The target is a Crp/Fnr family transcriptional regulator from Bacteroidota.

Target sequence: MAIFTNSERCENCRSRSFLFDLISEQDQEILDRAKQEVSFNAGEIIFKQGAMLTHVVCVTTGLAKIYFEGLDKKNLVLRLVKPSELVGGPGMFVDQRHHYSLGAVEDTRVCFIEIGLYRELVFRNKPLAHEVMARESHHRIEMYEKLVNLTQKQMPGRVAEALIYLSTQVYESLKFQCTISRQELADLTAMSKESAIRILKDLKESGVVTIDGNFVEIIDMKGLEDISQKG

Starting binder sequence: SYEDEVKEALGKSLNSDQGAAELRRLADESSDPEEAVFFRVIAQSLSDVEGAVAQLEAYLAENPDSEQGQELLEDVRAFAQEVREDD

Here is the predicted structure of the unmutated complex.
Amino acid sequence: MAIFTNSERCENCRSRSFLFDLISEQDQEILDRAKQEVSFNAGEIIFKQGAMLTHVVCVTTGLAKIYFEGLDKKNLVLRLVKPSELVGGPGMFVDQRHHYSLGAVEDTRVCFIEIGLYRELVFRNKPLAHEVMARESHHRIEMYEKLVNLTQKQMPGRVAEALIYLSTQVYESLKFQCTISRQELADLTAMSKESAIRILKDLKESGVVTIDGNFVEIIDMKGLEDISQKG
Amino acid sequence: SYEDEVKEALGKSLNSDQGAAELRRLADESSDPEEAVFFRVIAQSLSDVEGAVAQLEAYLAENPDSEQGQELLEDVRAFAQEVREDD
């Protein structure tokens, strides 16, 4: 694990974690001194499934993916992680092991926060404790939805849903430069890269989206939503 | 057309393995030997596009007058290029 000292205080960080704003001034000073900033190139692993969980991770720039390494080396991307989001993981309260991997999609900068300090911050700051529980509950609900999609939606519907997700939740635009690869899109939708690419071509030919290299534009959101629902 | 059958088969499949299996079933049931090859080539392309190109090239070496085969080869080659460029 490469460690760099942070040259910028969290109060001045444009993408600081929600955690910083929910703790006391005194705890803000403790966090600023204890956090460790690290940079990762696109494609690098920030933490590995099965490894000891020693830190929670806040993404400060870039984009990361949470993925589960499944059977026969088939990865499933569970969700993408934007700047200011915090990744603690369920192992913190179970066995202190990571139960998924975190990888950089783009060149990504993170802050590592030691697990002991994180627990103390949560214990001493009720607004933080409430927000952490709320965010974990939302992620659990999203996982139920993903289970239904993976088991009940057909491949075209899942690719359509993924494009809506990228547009509305990740890039927050109807027009975006997609920084995830076709393989990552395939892992997000539980299909082969070849199948994902073929379905993208079909969606492009239908006119609901335009795709030119990595530039994606949603032309007919209603049409794309219909494909997503009918699966 | 076999193209419509391909789109239908993939549109009702939960994953790439099921899609490939359905296309291979269509190949086994087809009364047209050339369409059977096309279904098998497309099935292979869902996981091994370079192998699909090679399979179709081998077919066309023995069937050089196939206009539909040549059109499919152009499509599968373009698809293979796109798969290679995703790196």

All structures and binding outcomes here come from computed predictions of the interface, and none has been measured.

The first design makes the mutations L46P+S47D in helix 3 of the starting binder, which serves as the baseline. The backbone of binder Leu46 hydrogen bonds to target Ser192, while Ser47 only grazes target Glu194. The predicted effect is strongly negative, and no reliable bound arrangement emerges. Proline may distort the helix, and aspartate may repel Glu194, but this design cannot separate the two.

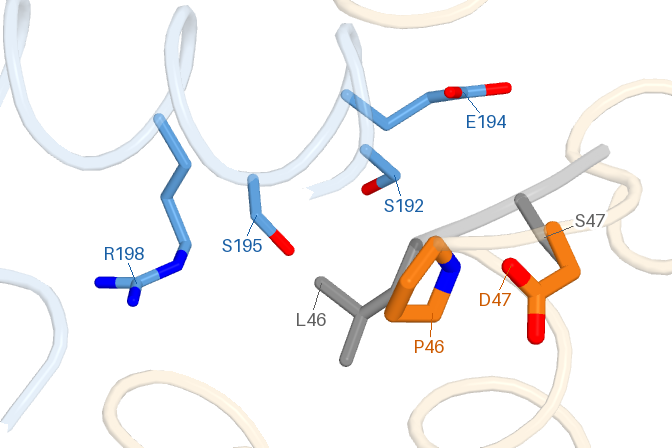
L46P+S47D beside target Ser192, Glu194, Ser195 and Arg198, with old side chains in gray, new ones in orange and target residues in blue. Only one of the repeated predictions is pictured each time, with dashes for its possible hydrogen bonds; some don't hold up in repeat predictions, and the text doesn't count them.

In S13N+E82S, the binder's loop residue Ser13 starts with a backbone-to-backbone hydrogen bond to target Met155, and Glu82 in helix 5 rests against target Ile197. This design is expected to be a much weaker binder. The model cannot place it with confidence, perhaps because the loop changes shape or because serine is too short to cover Ile197.

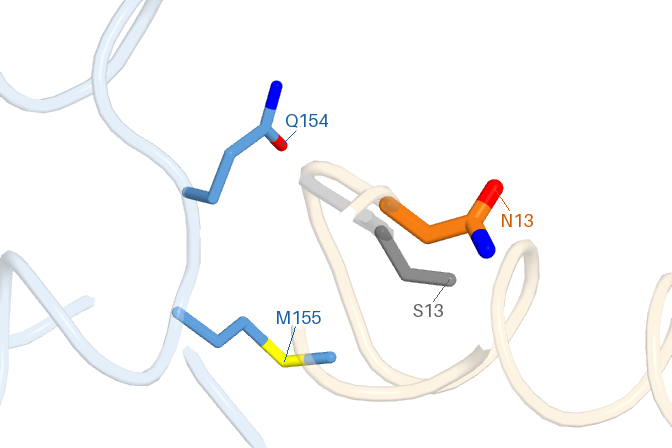
S13N with target Gln154 and Met155.

S13P+L46K replaces the binder residues whose backbones bond to target Met155 and Ser192. It is expected to reduce affinity sharply, again leaving no dependable complex. Proline restricts the loop and lacks an amide hydrogen to donate, while lysine brings positive charge near target Arg198. Either could be responsible.

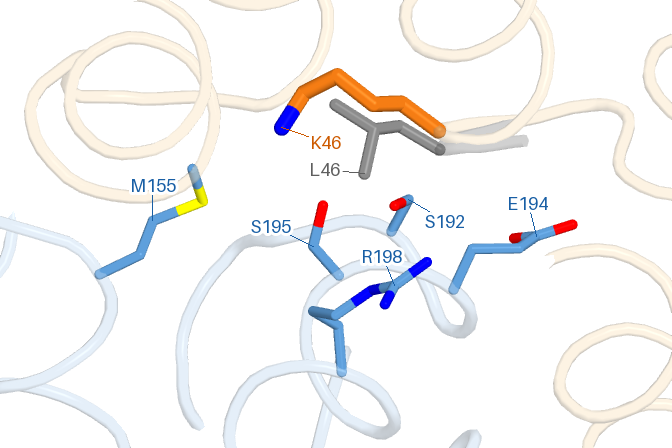
L46K with target Met155, Ser192, Glu194, Ser195 and Arg198.

S16D changes a serine in binder helix 2 that hydrogen bonds to target Ser192, including its backbone, and to Ser195. The predicted effect is positive, and this design becomes the baseline. Asp16 keeps those bonds and also packs against Ser192. Elsewhere, the binder's Lys12 backbone gains a bond to target Gln154, and Val83 meets target Glu194. A carboxylate is a good acceptor for hydroxyls and backbone amides, which probably suits this serine-lined site.

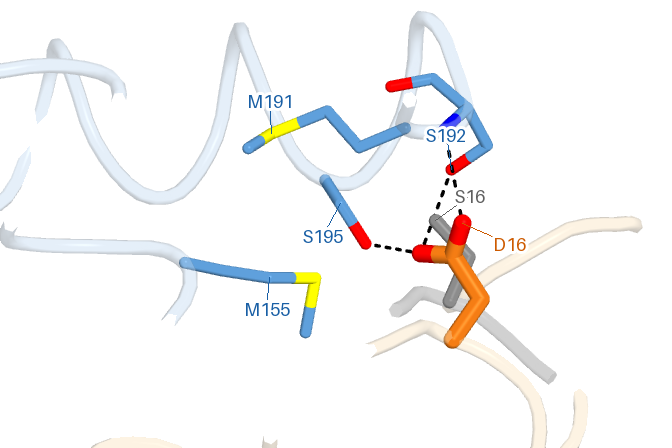
S16D with target Met155, Met191, Ser192 and Ser195.

With S45W, binder helix 3 exchanges a serine that hydrogen bonds to target Arg198. The predicted effect is neutral, so the baseline stays. Trp45 gives up that bond and just brushes target Glu194, which binder Val83 no longer packs against. New contacts from binder Leu10 to Arg198 and from the Val49 backbone to Glu194 may compensate.

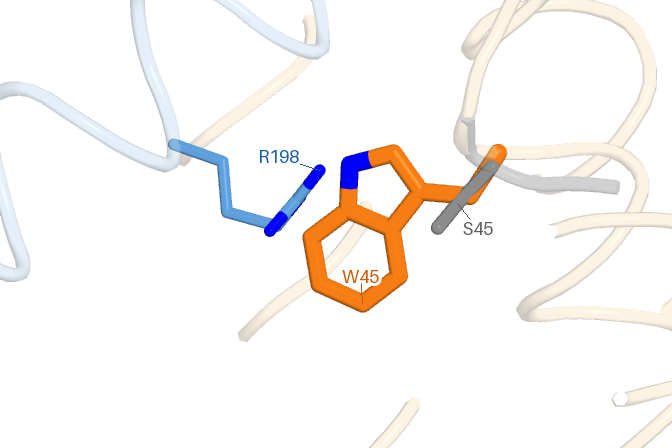
S45W with target Arg198.

V49G removes a side chain in binder helix 4 that lies against target Glu194. Affinity is expected to stay about the same, and the mutation is not kept. Gly49 hardly reaches Glu194. Binder Glu82 gains a salt bridge to target Arg182, and Val83 shifts its packing from target Ile197 to Lys193. The valine contact appears dispensable when neighbors can adjust.

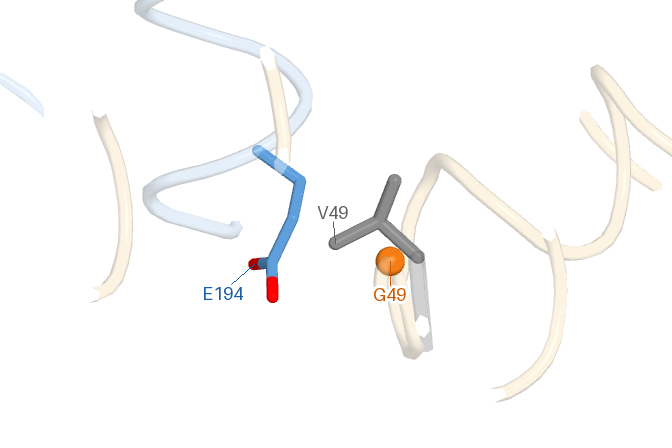
V49G with target Glu194.

G11L+E74P alters binder Gly11 in helix 1, which lightly touches target Gln154 and Pro156, and Glu74 in helix 5, which has no lasting target contact. The design is expected to be a weaker binder. Neither new residue engages the target steadily. Binder Asp86 gains a salt bridge to target Arg182, but the Lys12 and Val83 backbones lose their bonds to target Gln154 and Lys193. Leucine may crowd the neighboring loop, or proline may bend helix 5.

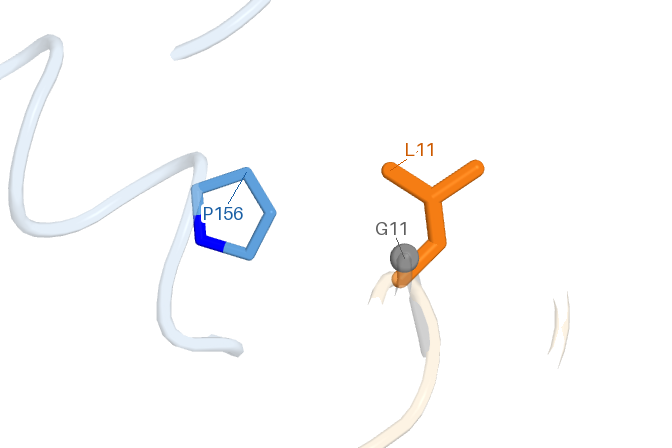
G11L with target Pro156.

Next comes K12E+L14M. Binder Lys12, in helix 1, bonds through its backbone to target Gln154. Loop residue Leu14 packs against target Gln152 and Gln154, and its backbone bonds to Arg158. No real change in affinity is predicted, and the baseline holds. The backbone bonds survive, and Met14 extends its packing to target Thr151 and Lys153. Bonds made by the main chain plausibly explain why even a charge reversal is tolerated.

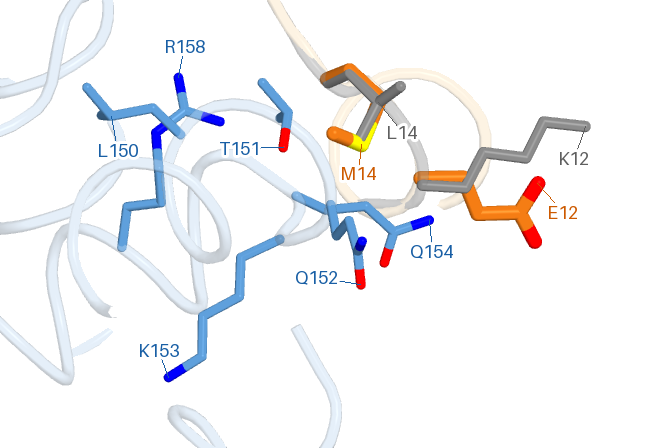
K12E+L14M with target Leu150, Thr151, Gln152, Lys153, Gln154 and Arg158.

L46P on its own revisits the helix 3 residue whose backbone bonds to target Ser192. A large drop in affinity is expected, and the binder finds no convincing placement. Proline alone is therefore enough to disrupt this baseline, probably by distorting the helix where its backbone meets the target. It could also account for the first design's result.

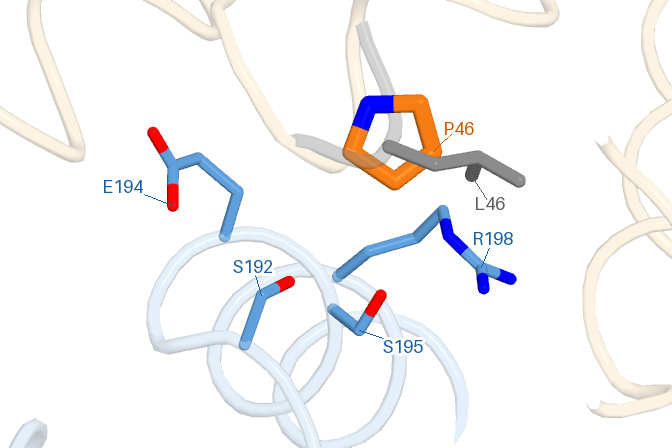
L46P with target Ser192, Glu194, Ser195 and Arg198.

L14F+F39Y combines a change at binder Leu14, which lies on target Gln152 and Gln154, with one at Phe39 in helix 3, which makes no steady target contact. The pair is expected to enhance affinity, and both mutations enter the baseline. Phe14 keeps the backbone bond to target Arg158 and adds packing on Lys153, while Tyr39 stays clear of the target. A flat ring may fit well over these long side chains, although an indirect contribution from Tyr39 cannot be excluded.

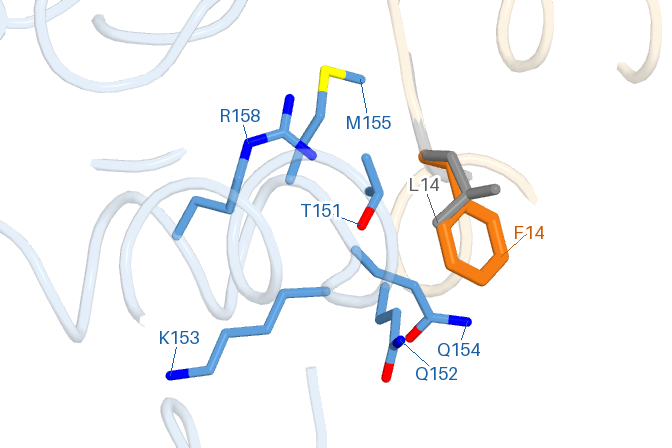
L14F with target Thr151, Gln152, Lys153, Gln154, Met155 and Arg158.

In K12Y+D86N, binder Lys12 begins with its backbone bond to target Gln154. Asp86, in helix 5, bonds to the backbones of target Arg182 and Gln183 and forms a salt bridge with Lys193. The predicted effect is negative. Tyr12 keeps its bond and adds packing on Gln154, but Asn86 retains only packing on Arg182, and the binder's Val83 backbone lets go of Lys193. Losing the negative charge at this basic patch is the likelier cause.

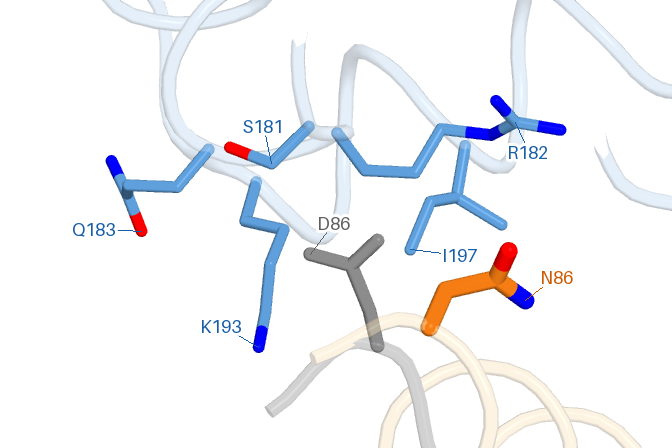
D86N with target Ser181, Arg182, Gln183, Lys193 and Ile197.

K12D+D48T changes binder Lys12 again, along with loop residue Asp48, which sits at the fringe of target Glu194. The model expects a weaker binder. Asp12 still bonds to target Gln154, and Thr48 remains marginal. Binder Tyr2 and Val6 now reach target Arg198, and Leu10 reaches Met155, but distant Asp86 loses its bonds to target Arg182, Gln183 and Lys193. The binder may have tilted, though the local contacts do not show why.

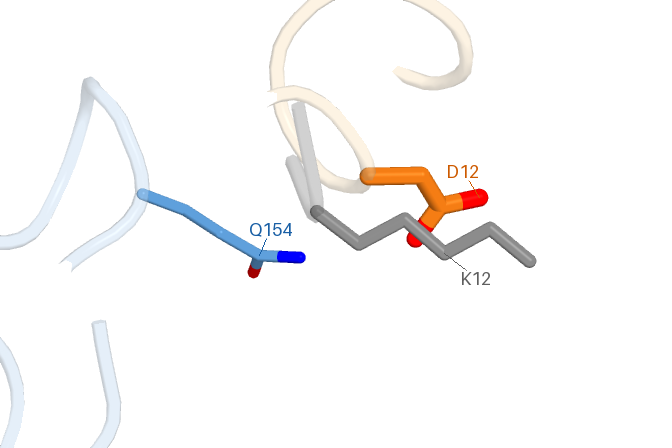
K12D with target Gln154.

G11A+F79Q replaces binder Gly11, at the edge of target Gln154 and Pro156, and Phe79 in helix 5, which packs against target Glu194, Ile197 and Arg198. The predicted effect is strongly positive, making this the new baseline. Ala11 touches as lightly as glycine did, whereas Gln79 hydrogen bonds to Arg198 and the Glu194 backbone. Binder Ile42 now packs on Arg198, and Asp75 forms a salt bridge with it and rests against target Lys201. Glutamine seems better matched to this charged surface, but alanine may also help by stabilizing helix 1.

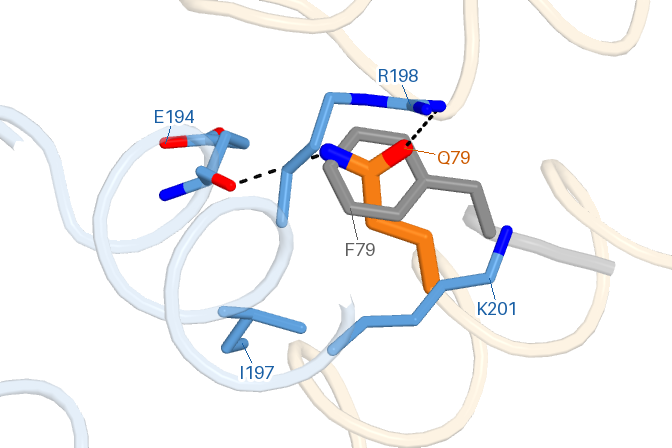
F79Q with target Glu194, Ile197, Arg198 and Lys201.

V49A+D86E shortens the binder valine on target Glu194 and lengthens the aspartate that bonds to target Arg182, Gln183 and Lys193. It is expected to reduce affinity. Ala49 makes only slight contact, and Glu86 keeps the Arg182 backbone bond but loses the Gln183 bond and the Lys193 salt bridge. Since glycine was tolerated at position 49 earlier, the longer acid is the main suspect, suggesting that reach matters as well as charge.

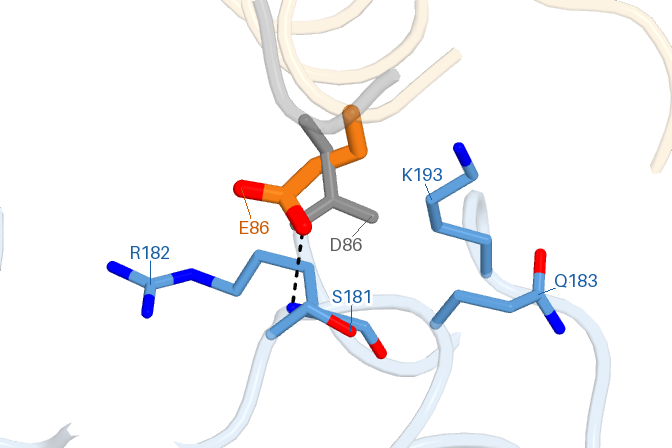
D86E with target Ser181, Arg182, Gln183 and Lys193.

V49N+D75Y again replaces the valine on target Glu194, together with binder Asp75 in helix 5, which now has salt bridges to target Arg198 and Lys201. A much weaker binder is expected. Asn49 scarcely meets Glu194, and Tyr75 only packs against Lys201. Binder Ile42 and Gln79 also lose their contacts with Arg198. Asp75 may hold that arginine in place for its other partners, although Asn49 could share the responsibility.

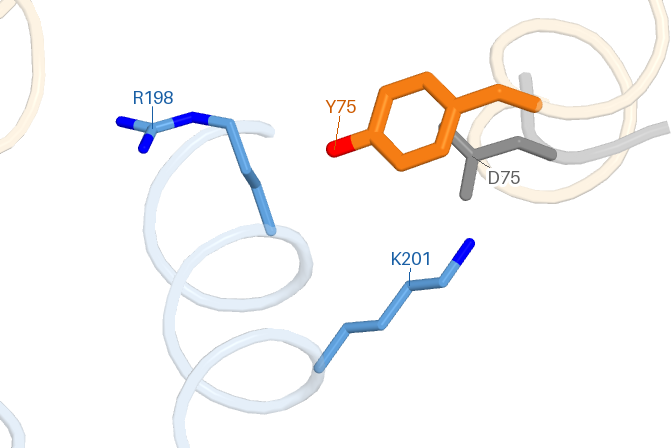
D75Y with target Arg198 and Lys201.

K7N+D16Y exchanges binder Lys7 in helix 1, which forms a salt bridge with target Glu205, and Asp16, which bonds to target Ser192 and Ser195 and packs against Met191. The predicted effect is negative, and large. Asn7 has no persistent contact, and Tyr16 merely leans on Ser192. Losing polar contacts at both sites probably contributes, and the bulky ring may fit poorly.

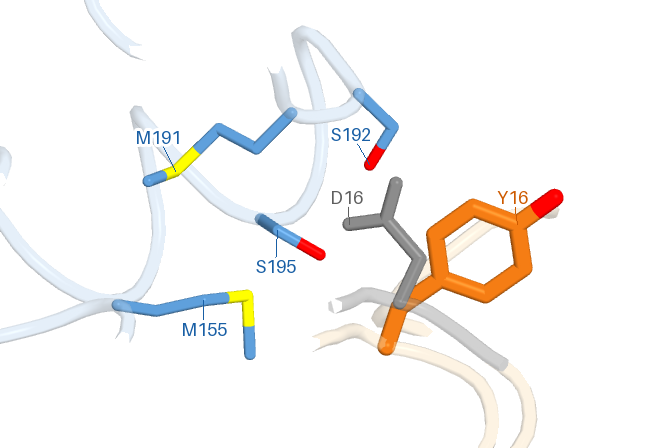
D16Y with target Met155, Met191, Ser192 and Ser195.

F14G+D16H replaces the binder ring that covers target Gln152, Lys153 and Gln154, and the aspartate bonded to target Ser192 and Ser195. Affinity is expected to be roughly unchanged, so the baseline stands. His16 only packs against Ser192. Gly14 loses the packing but keeps its backbone bond to target Arg158 and adds one to Gln154. A more flexible loop may offset the losses, though the contacts do not fully explain this result. Neither Phe14 nor Asp16 appears indispensable.

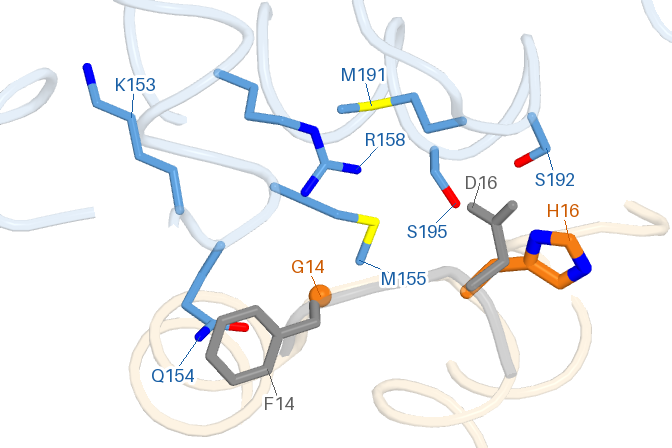
F14G+D16H with target Lys153, Gln154, Met155, Arg158, Met191, Ser192 and Ser195.

The best design overall carries G11A+L14F+S16D+F39Y+F79Q. It has a confidently modelled interface and is expected to be a much stronger binder than the starting sequence.

Final binder sequence: SYEDEVKEALAKSFNDDQGAAELRRLADESSDPEEAVFYRVIAQSLSDVEGAVAQLEAYLAENPDSEQGQELLEDVRAQAQEVREDD

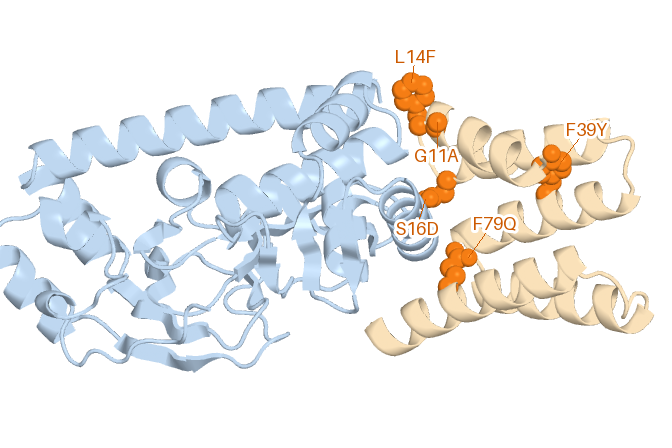
The final complex, with the target in pale blue, the binder in pale orange and side chains that differ from the start as orange spheres.

For this target, the predictions favor polar and acidic side chains along binder helix 5. Asp75 pairs with target Arg198 and Lys201, Gln79 bonds to Glu194 and Arg198, and the short acid Asp86 fits among Arg182, Gln183 and Lys193. Binder Glu82 and Val83 cover target Ile197, while Lys7 supplies a positive charge opposite target Glu205.

They also favor preserving the binder backbone at positions 13, 14 and 46, which bonds to target Met155, Arg158 and Ser192, respectively. An aromatic ring at 14 and aspartate at 16 are favored, though other combinations are tolerated, and position 11 is best kept small. Positions 45 and 49 seem more forgiving. The clearest thing to avoid is proline at 46. On the evidence of paired mutations, the predictions also disfavor replacing Ser13, removing the charge at 7, 75 or 86, lengthening Asp86, and placing tyrosine at 16.